The starting design is a 66-residue minibinder modelled against bL21, a protein of the large subunit of the bacterial ribosome. It lays two helices across a patch of target strands and the loops beside them. All the structures and binding effects described here come from computation, and none has been measured.

Target sequence: MFAVLKTGGKQYKVAKNDTFAVEKLAAEPGETVQFNDILMLGGDAVTVGVPFVADAAVQAEVVDQFKGPKTISYKKRRRKHSSQRKKGHRQQLTMVRVTEILASGAGKSGVKAAIGAGSAPAAAE

Starting design: GDEDDDDEGANPAVVANVRAEMPKLLAFMKEDPDTDVMAEAFIEYMRENGAFRLKRRFKREAARIR

Backbone model:
């Protein structure tokens, strides 16, 4: 059984026990979170969402909060080296492990939604 | 032809399910160009379940959207 979920503007095909890194989430290692934006489920039957599969979710445990590998363009002779300070851009990431894929019952699970760190401090409207 | 027989080995419930869901994905693809992960997952599901005629139909219809 697999799911296609969307988080951080990216799509991920996942199965139970998969680990994968997503855009940083507002959650601590050891917490269980739930991805509710499920684009597709596949298993005994396939369900395509429009845009999301209702009442479906992927539950995952946060394994770690970390920065990804340094993305350095390259160190070759560059025309203007000052622009190549190689700030060492490191994407902020959250490593998660899929614990369950729910075809239904997402709203009754009691598990908190996975919220991107950029969206976590919800401003008062 | 013989390609019409590709789906005879597939579970009829799976074939019916894929046939019902395929229009949803195609419609979504018209709205959102960023659907490669969904499309590949759907193609693989059809391949794994022996729905090869539906898979070819989906690929043809998806190409028309592009």
């Amino acid at each position: 059984m697999f799911a296609v979920l969307k988080t951080g503007g990216k799509q991920y095909k996942v199965a139970k026990n998969d680990t994968f890194a997503v855009e940083k989430l507002a959650a601590e290692p050891g917490e269980t979170v739930q991805f509710n934006d499920i684009l597709m489920l596949g298993g005994d039957a396939v369900t395509v969402g429009v845009p999301f599969v209702a009442d479906a979710a992927v539950q995952a445990e946060v394994v770690d909060q970390f920065k990804g590998p340094k993305t350095i363009s390259y160190k070759k002779r560059r025309r203007k080296h000052s622009s190549q300070r190689k700030k060492g851009h490191r994407q902020q990431l959250t490593m998660v492990r899929v614990t369950e894929i729910l075809a239904s019952g997402a709203g009754k699970s009691g598990v908190k939604a996975a919220i991107g760190a950029g969206s976590a401090p919800a401003a008062a409207e | 032809g013989d390609e019409d027989d590709d789906d005879e080995g597939a579970n009829p419930a799976v074939v019916a399910n894929v046939r019902a869901e395929m229009p949803k994905l195609l419609a979504f693809m018209k709205e959102d160009p960023d659907t490669d992960v969904m499309a590949e997952a759907f193609i693989e599901y059809m391949r794994e379940n022996g729905a090869f005629r539906l898979k070819r139909r989906f690929k043809r219809e998806a190409a028309r959207i592009r």

On the binder's first helix, N17, E21 and K24 follow the target from A45 to V50, while L25 and F28 reach toward its L39 and M40. On the second helix, V37 and A41 face the target's K13 and its neighbors, M38 and F42 meet its M40, and Y45 lies between its F2 and the turn around G43. Each mutant below is compared with its parent, the best design up to that point.

What happens when the binder takes E21M, F28K and D34E together? Predicted binding stays about the same, and the parent is kept. In the first helix, M21 gives up glutamate's hydrogen bond to the backbone of target V48 and rests against that residue instead. K28 trades the ring's contact with target L39 and P51 for a hydrogen bond to the P51 backbone. In the loop, E34 keeps the backbone hydrogen bond to target Q11. These exchanges may roughly cancel.

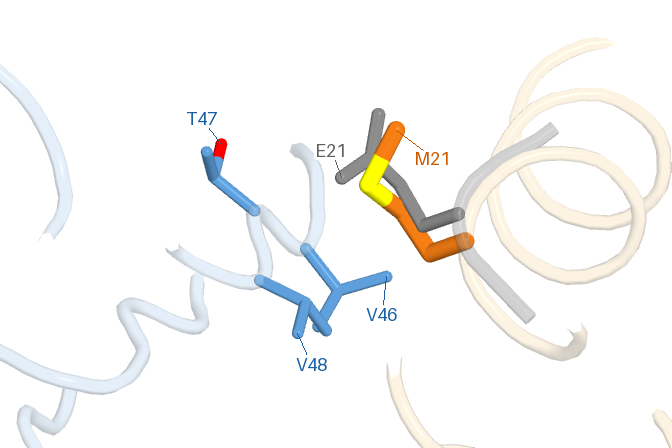
E21M beside target V46, T47 and V48, with the old side chain in gray, the new one in orange and the target's residues in blue. Throughout, dashed lines are the polar contacts of just the one model drawn; the text follows the consensus of the predictions, so the two can differ.

How does the combination of K24D, V37Y and Y45L fare? It is a far poorer predicted binder and is discarded. The model cannot place it reliably, so there are no new contacts to inspect. In the parent, K24 stretches over target V48 and V50, V37 sits among V4, Q11 and K13, and Y45 spans F2 and the G43 turn. A short charged aspartate could suit the valines badly, a tyrosine could crowd position 37, and leucine lacks Y45's reach, but the causes cannot be separated.

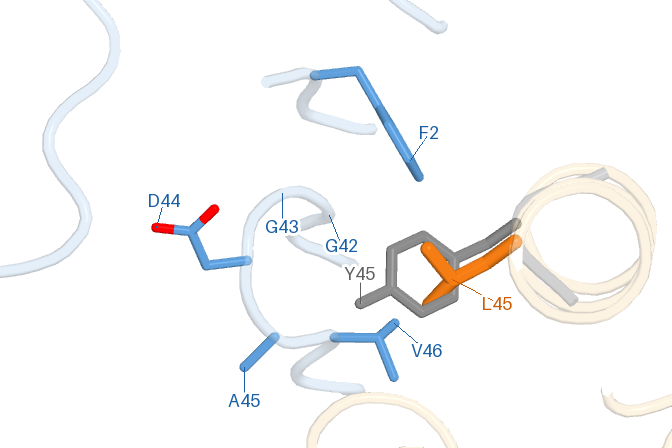
Y45L laid onto the parent's pose, with target F2 and G42 through V46.

What about F28Y, F42L and E44Q? The modelled interface is essentially unchanged, so the parent stays. Y28 meets target L39 and P51 as phenylalanine did, and Q44 only grazes target K13, like the glutamate before it. L42, in the second helix, still touches target M40 and V46, which suggests that this greasy spot does not require an aromatic ring.

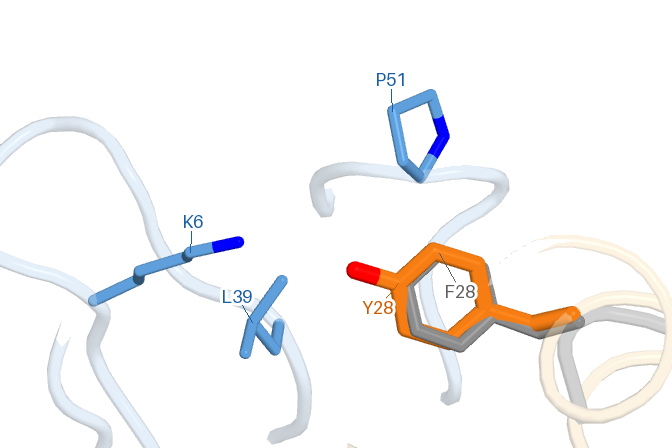
F28Y with target K6, L39 and P51.

Do D34G, T35S and F42Y make a difference? This mutant is expected to bind about as well as the parent and is not kept. In the binder's loop, G34 loses the backbone hydrogen bond to target Q11, though the binder's M38 picks one up, and S35 stays as peripheral as threonine was. Y42 holds on to target M40 and V46 and adds V48, with no net benefit to the mutant.

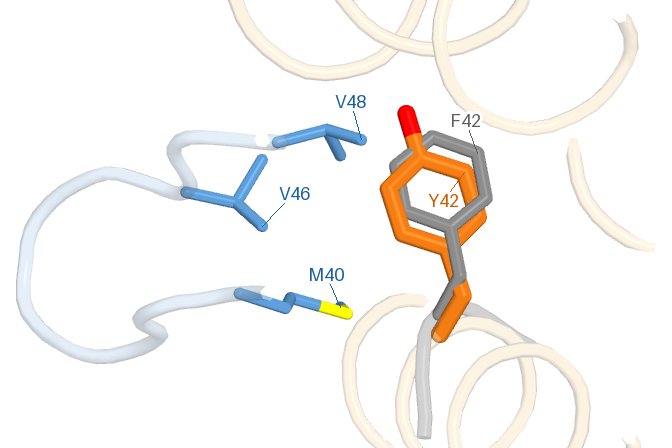
F42Y with target M40, V46 and V48.

What does Y45F do on its own? Predicted binding hardly moves, and tyrosine stays. Removing the hydroxyl costs the hydrogen bonds to the backbone of target G43 and D44. The ring also leaves F2, G42 and G43, and now lies against D44, A45 and V46. Those hydrogen bonds look important in the structure, yet they are dispensable here, perhaps because the ring finds another useful resting place.

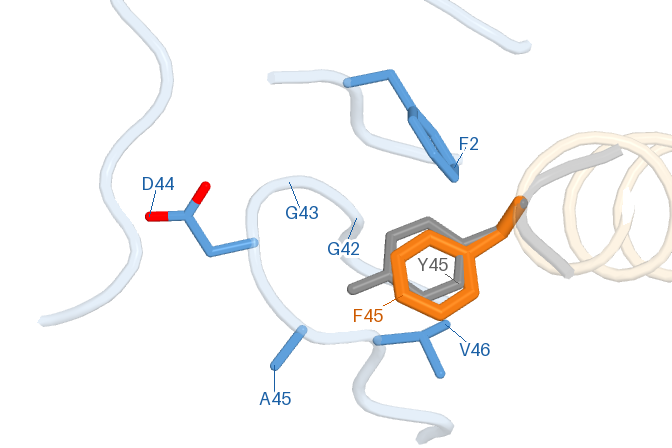
Y45F with target F2 and G42 through V46.

And E44D alone? It comes out level with the parent in predicted binding and is set aside. On the second helix, E44 only brushes target K13, whereas the shorter aspartate forms a salt bridge with it. Charge pairs at the rim of an interface compete with water, which may be why this one earns nothing.

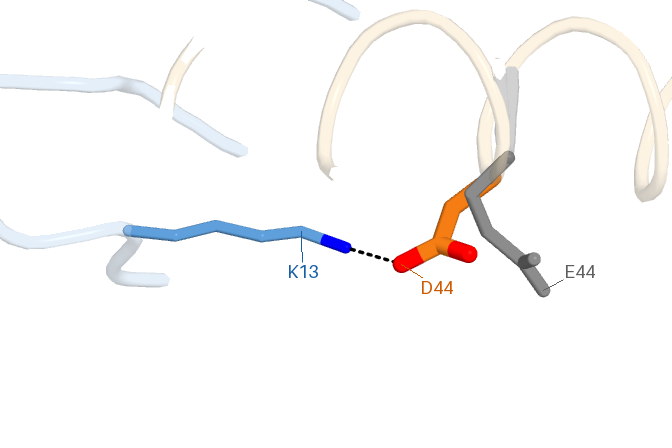
E44D with target K13.

What if E44D comes with E21K and A41L? This mutant is expected to be a much weaker binder and is dropped. No trustworthy complex emerges. Since E44D was harmless alone, suspicion falls on its companions. The small A41 sits against target F2 and K13, where leucine may not fit. E21K reverses the charge of a side chain that hydrogen-bonds to the target's V48 backbone, although methionine was tolerated there without that bond.

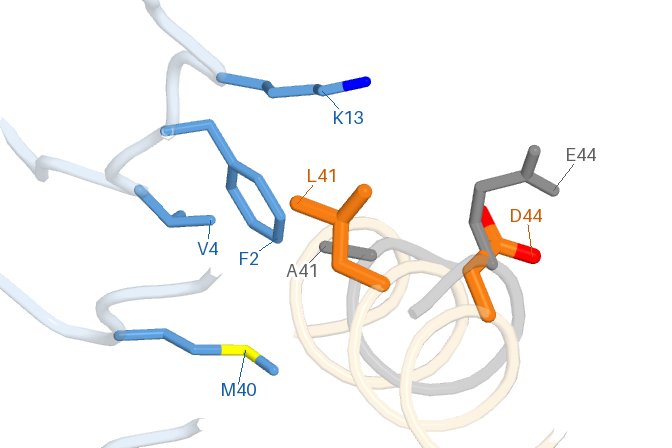
A41L and E44D with target F2, V4, K13 and M40.

How does the loop mutation T35Q turn out? The modelled interface neither improves nor deteriorates, and the parent stands. Threonine only skims target Q11, while the longer glutamine hydrogen-bonds to it. The binder's D34 loses its own bond to Q11, however, so one link seems simply to replace another.

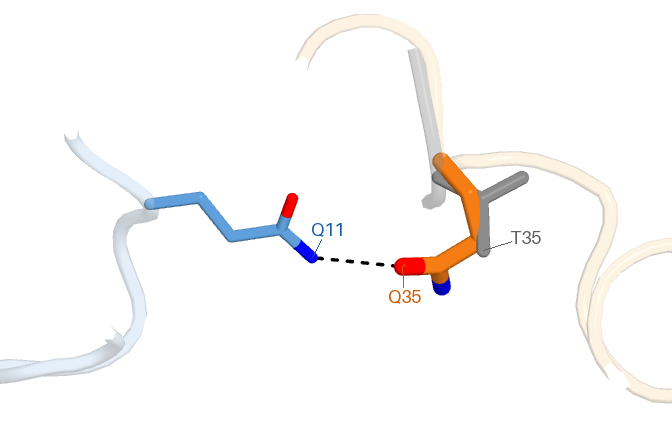
T35Q with target Q11.

What comes of E8P, E21Q and K30R? The mutant is a better predicted binder and becomes the parent, carrying all three forward. Q21 lies along target V46 and T47 and hydrogen-bonds to the V48 backbone, just as glutamate did. Positions 8 and 30 have no lasting contact with the target before or after, so the contacts do not explain the gain. A neutral amide may be easier to bury beside valines, or proline may stiffen the binder's opening loop, but neither effect is isolated.

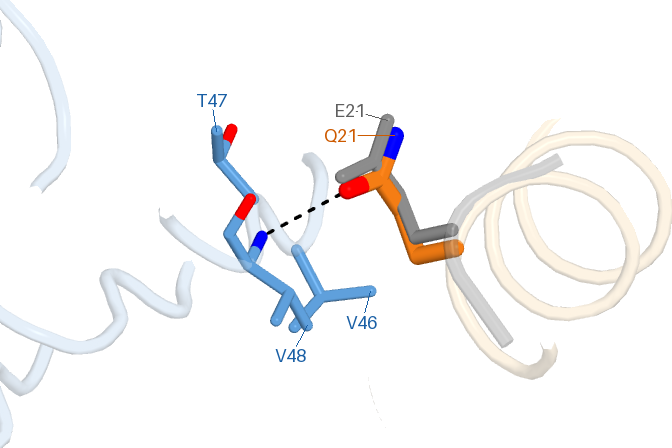
E21Q with target V46, T47 and V48.

Where do V14K, K24L and F42A lead? The modelled interface deteriorates, and the mutant is rejected. K14, in the first helix, makes fuller contact with target D44 than valine did. But L24 keeps only its packing against target V48, losing V50 and the hydrogen bond that this parent's lysine makes to the V48 backbone. A42 leaves target V46 and scarcely reaches M40. Given that leucine and tyrosine were tolerated at 42, lost hydrophobic bulk is a plausible contributor.

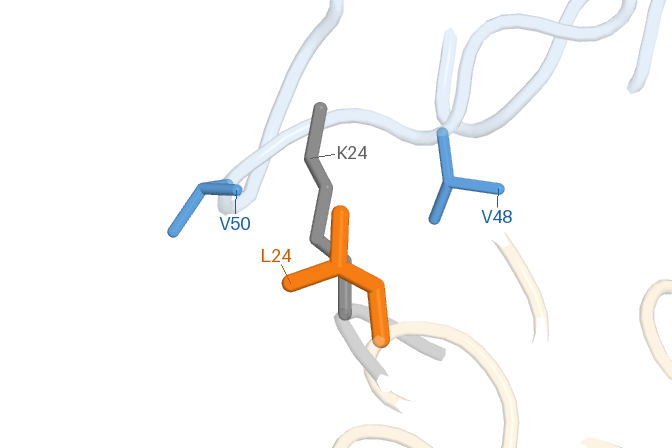
K24L with target V48 and V50.

What is the effect of V14A, N17S and E31A, all in the first helix? Expected binding is much the same, and none is carried forward from this mutant. Position 14 remains at the fringe of target D44, and position 31 stays clear of the target. S17 reproduces asparagine's contact with target A45 and V46, including the hydrogen bond to the V46 backbone, so a smaller polar group appears to suffice.

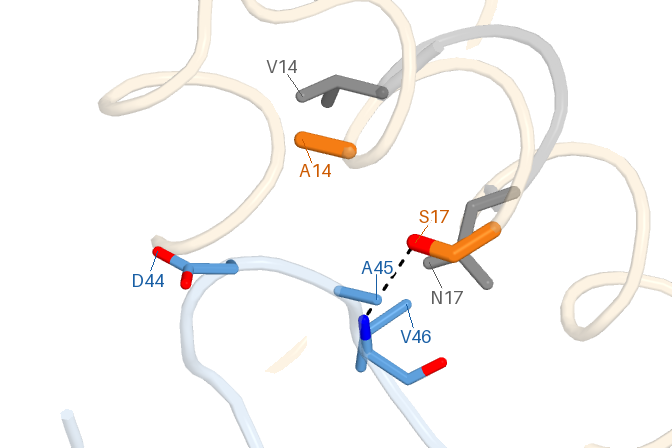
N17S and V14A with target D44, A45 and V46.

How does V14A do alongside L25A and Y45M? The result is a poorer predicted binder, so the parent holds. A14 has no steady contact with the target. A25 still touches target V48 but falls short of M40. M45 keeps F2, G42, G43 and V46, while losing A45 and tyrosine's hydrogen bonds. V14A was tolerated before, so reduced bulk at 25 or the missing ring at 45 seems the likelier cause.

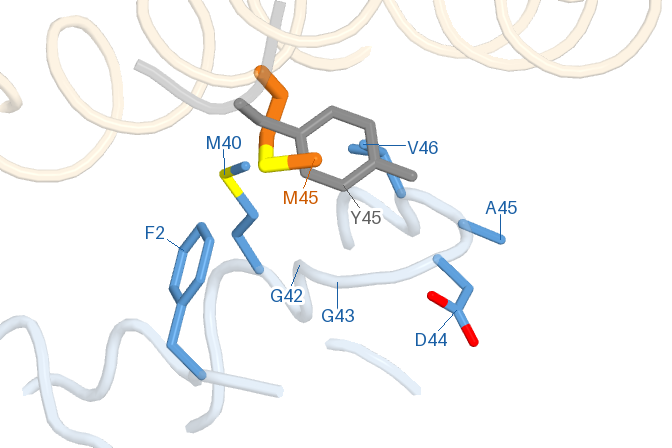
Y45M with target F2, M40 and G42 through V46.

What happens with N17Q, T35E and Y45F? This one is expected to be a weaker binder and is not adopted. Q17 keeps the hydrogen bond to target V46 but no longer nestles against it. E35 leans on target Q11, while the binder's D34 loses its bond there. F45 retains only target A45 and V46, without hydrogen bonds. Y45F was neutral alone in the earlier parent, so the other mutations, or their combination with it, may be responsible.

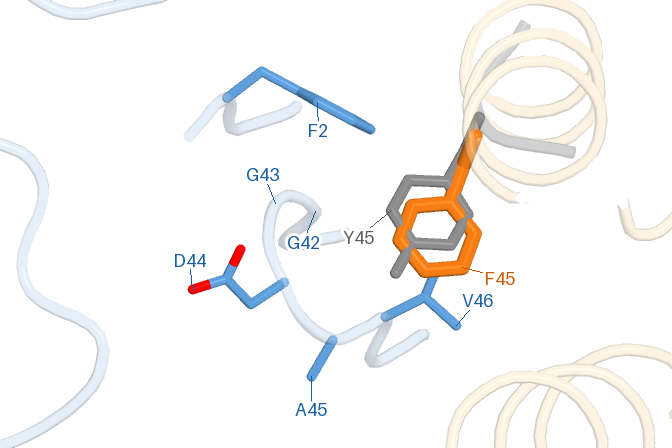
Y45F with target F2 and G42 through V46.

And Y45F with L25V and E44P? Predicted binding is about even with the parent's, and the parent remains. V25 keeps target V48 and loses M40, while the binder's F28 gains contact with V48 and G49, possibly compensating. P44 gives up the salt bridge that E44 makes with target K13 in this parent, another sign that the pair matters little. F45 again settles against target D44, A45 and V46.

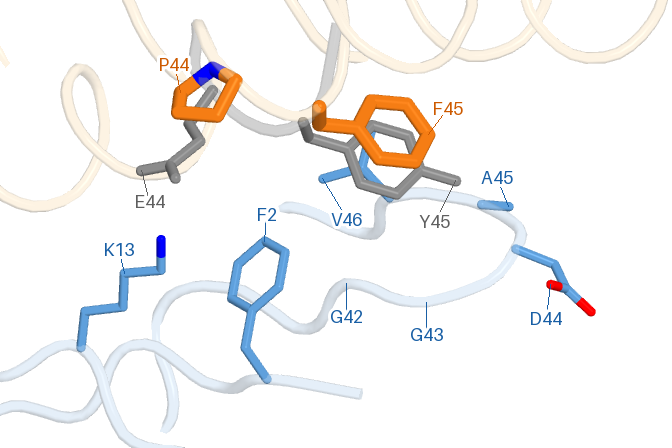
Y45F and E44P with target F2, K13 and G42 through V46.

What do D6P, A16R and N17S bring? The modelled interface improves, and this mutant takes over as the parent. Neither position 6, in the opening loop, nor position 16, in the first helix, engages the target before or after. S17 preserves asparagine's contacts with target A45 and V46, and the binder's Y45 switches a hydrogen bond from the D44 backbone to that of A45. Serine also appeared in a neutral mutant with a bond from Y45 to A45, so the contacts leave the gain unexplained.

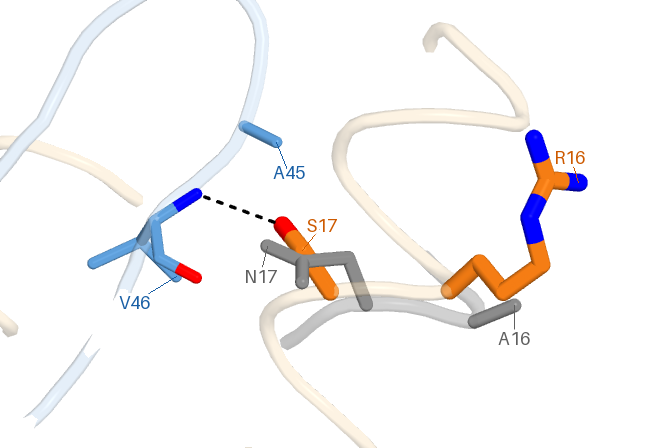
N17S and A16R with target A45 and V46.

What does F28V do by itself? It yields a better predicted binder and is kept. Phenylalanine, late in the first helix, rested against target L39, whereas valine only just reaches G49. The gain belongs to this mutation, but lost contact does not explain it. One possibility is that the smaller side chain lets the helices settle more comfortably on the target.

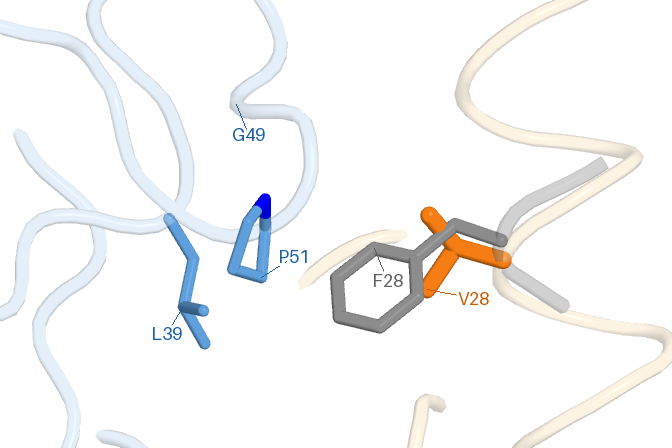
F28V with target L39, G49 and P51.

That mutant is the best design overall. It carries D6P, E8P, A16R, N17S, E21Q, F28V and K30R, has a confidently modelled interface, and is a far better predicted binder than the starting design.

Final design: GDEDDPDPGANPAVVRSVRAQMPKLLAVMREDPDTDVMAEAFIEYMRENGAFRLKRRFKREAARIR

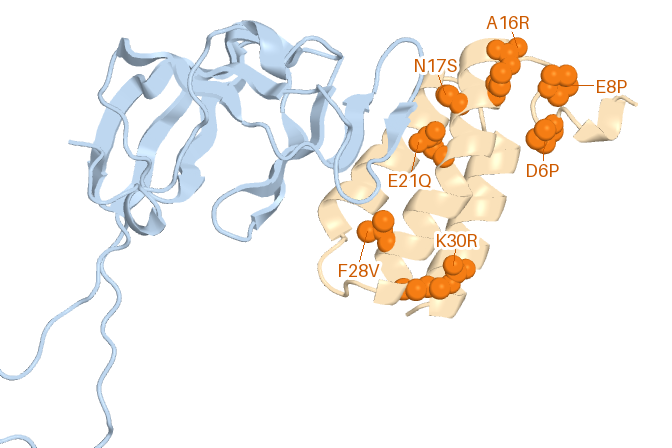
The whole final complex, with the target in pale blue, the binder in pale orange and the side chains that differ from the start as orange spheres.

For this target, the predictions favor a hydrophobic center edged by hydrogen bonds to exposed backbone. Binder L25, M38 and F42 cover the target's L39, M40, V46 and V48. Position 42 accepts phenylalanine, leucine or tyrosine, and position 25 tolerates valine, but alanine at either appeared only in poorer predicted binders. Along the target's V46 to V50, the favored set is a small polar residue at 17, glutamine at 21 and the long lysine at 24. Position 45 seems to want an aromatic ring beside the G43 turn, with the hydroxyl optional, and position 28 does better with valine than with phenylalanine.

The predictions also favor keeping V37 and A41 small where they face the target's K13, and avoiding aspartate or leucine at 24, lysine at 21, and leucine or methionine at 45, although all these warnings come from combined mutations. Adding a salt bridge to target K13 or a side-chain hydrogen bond to Q11 brought no predicted gain.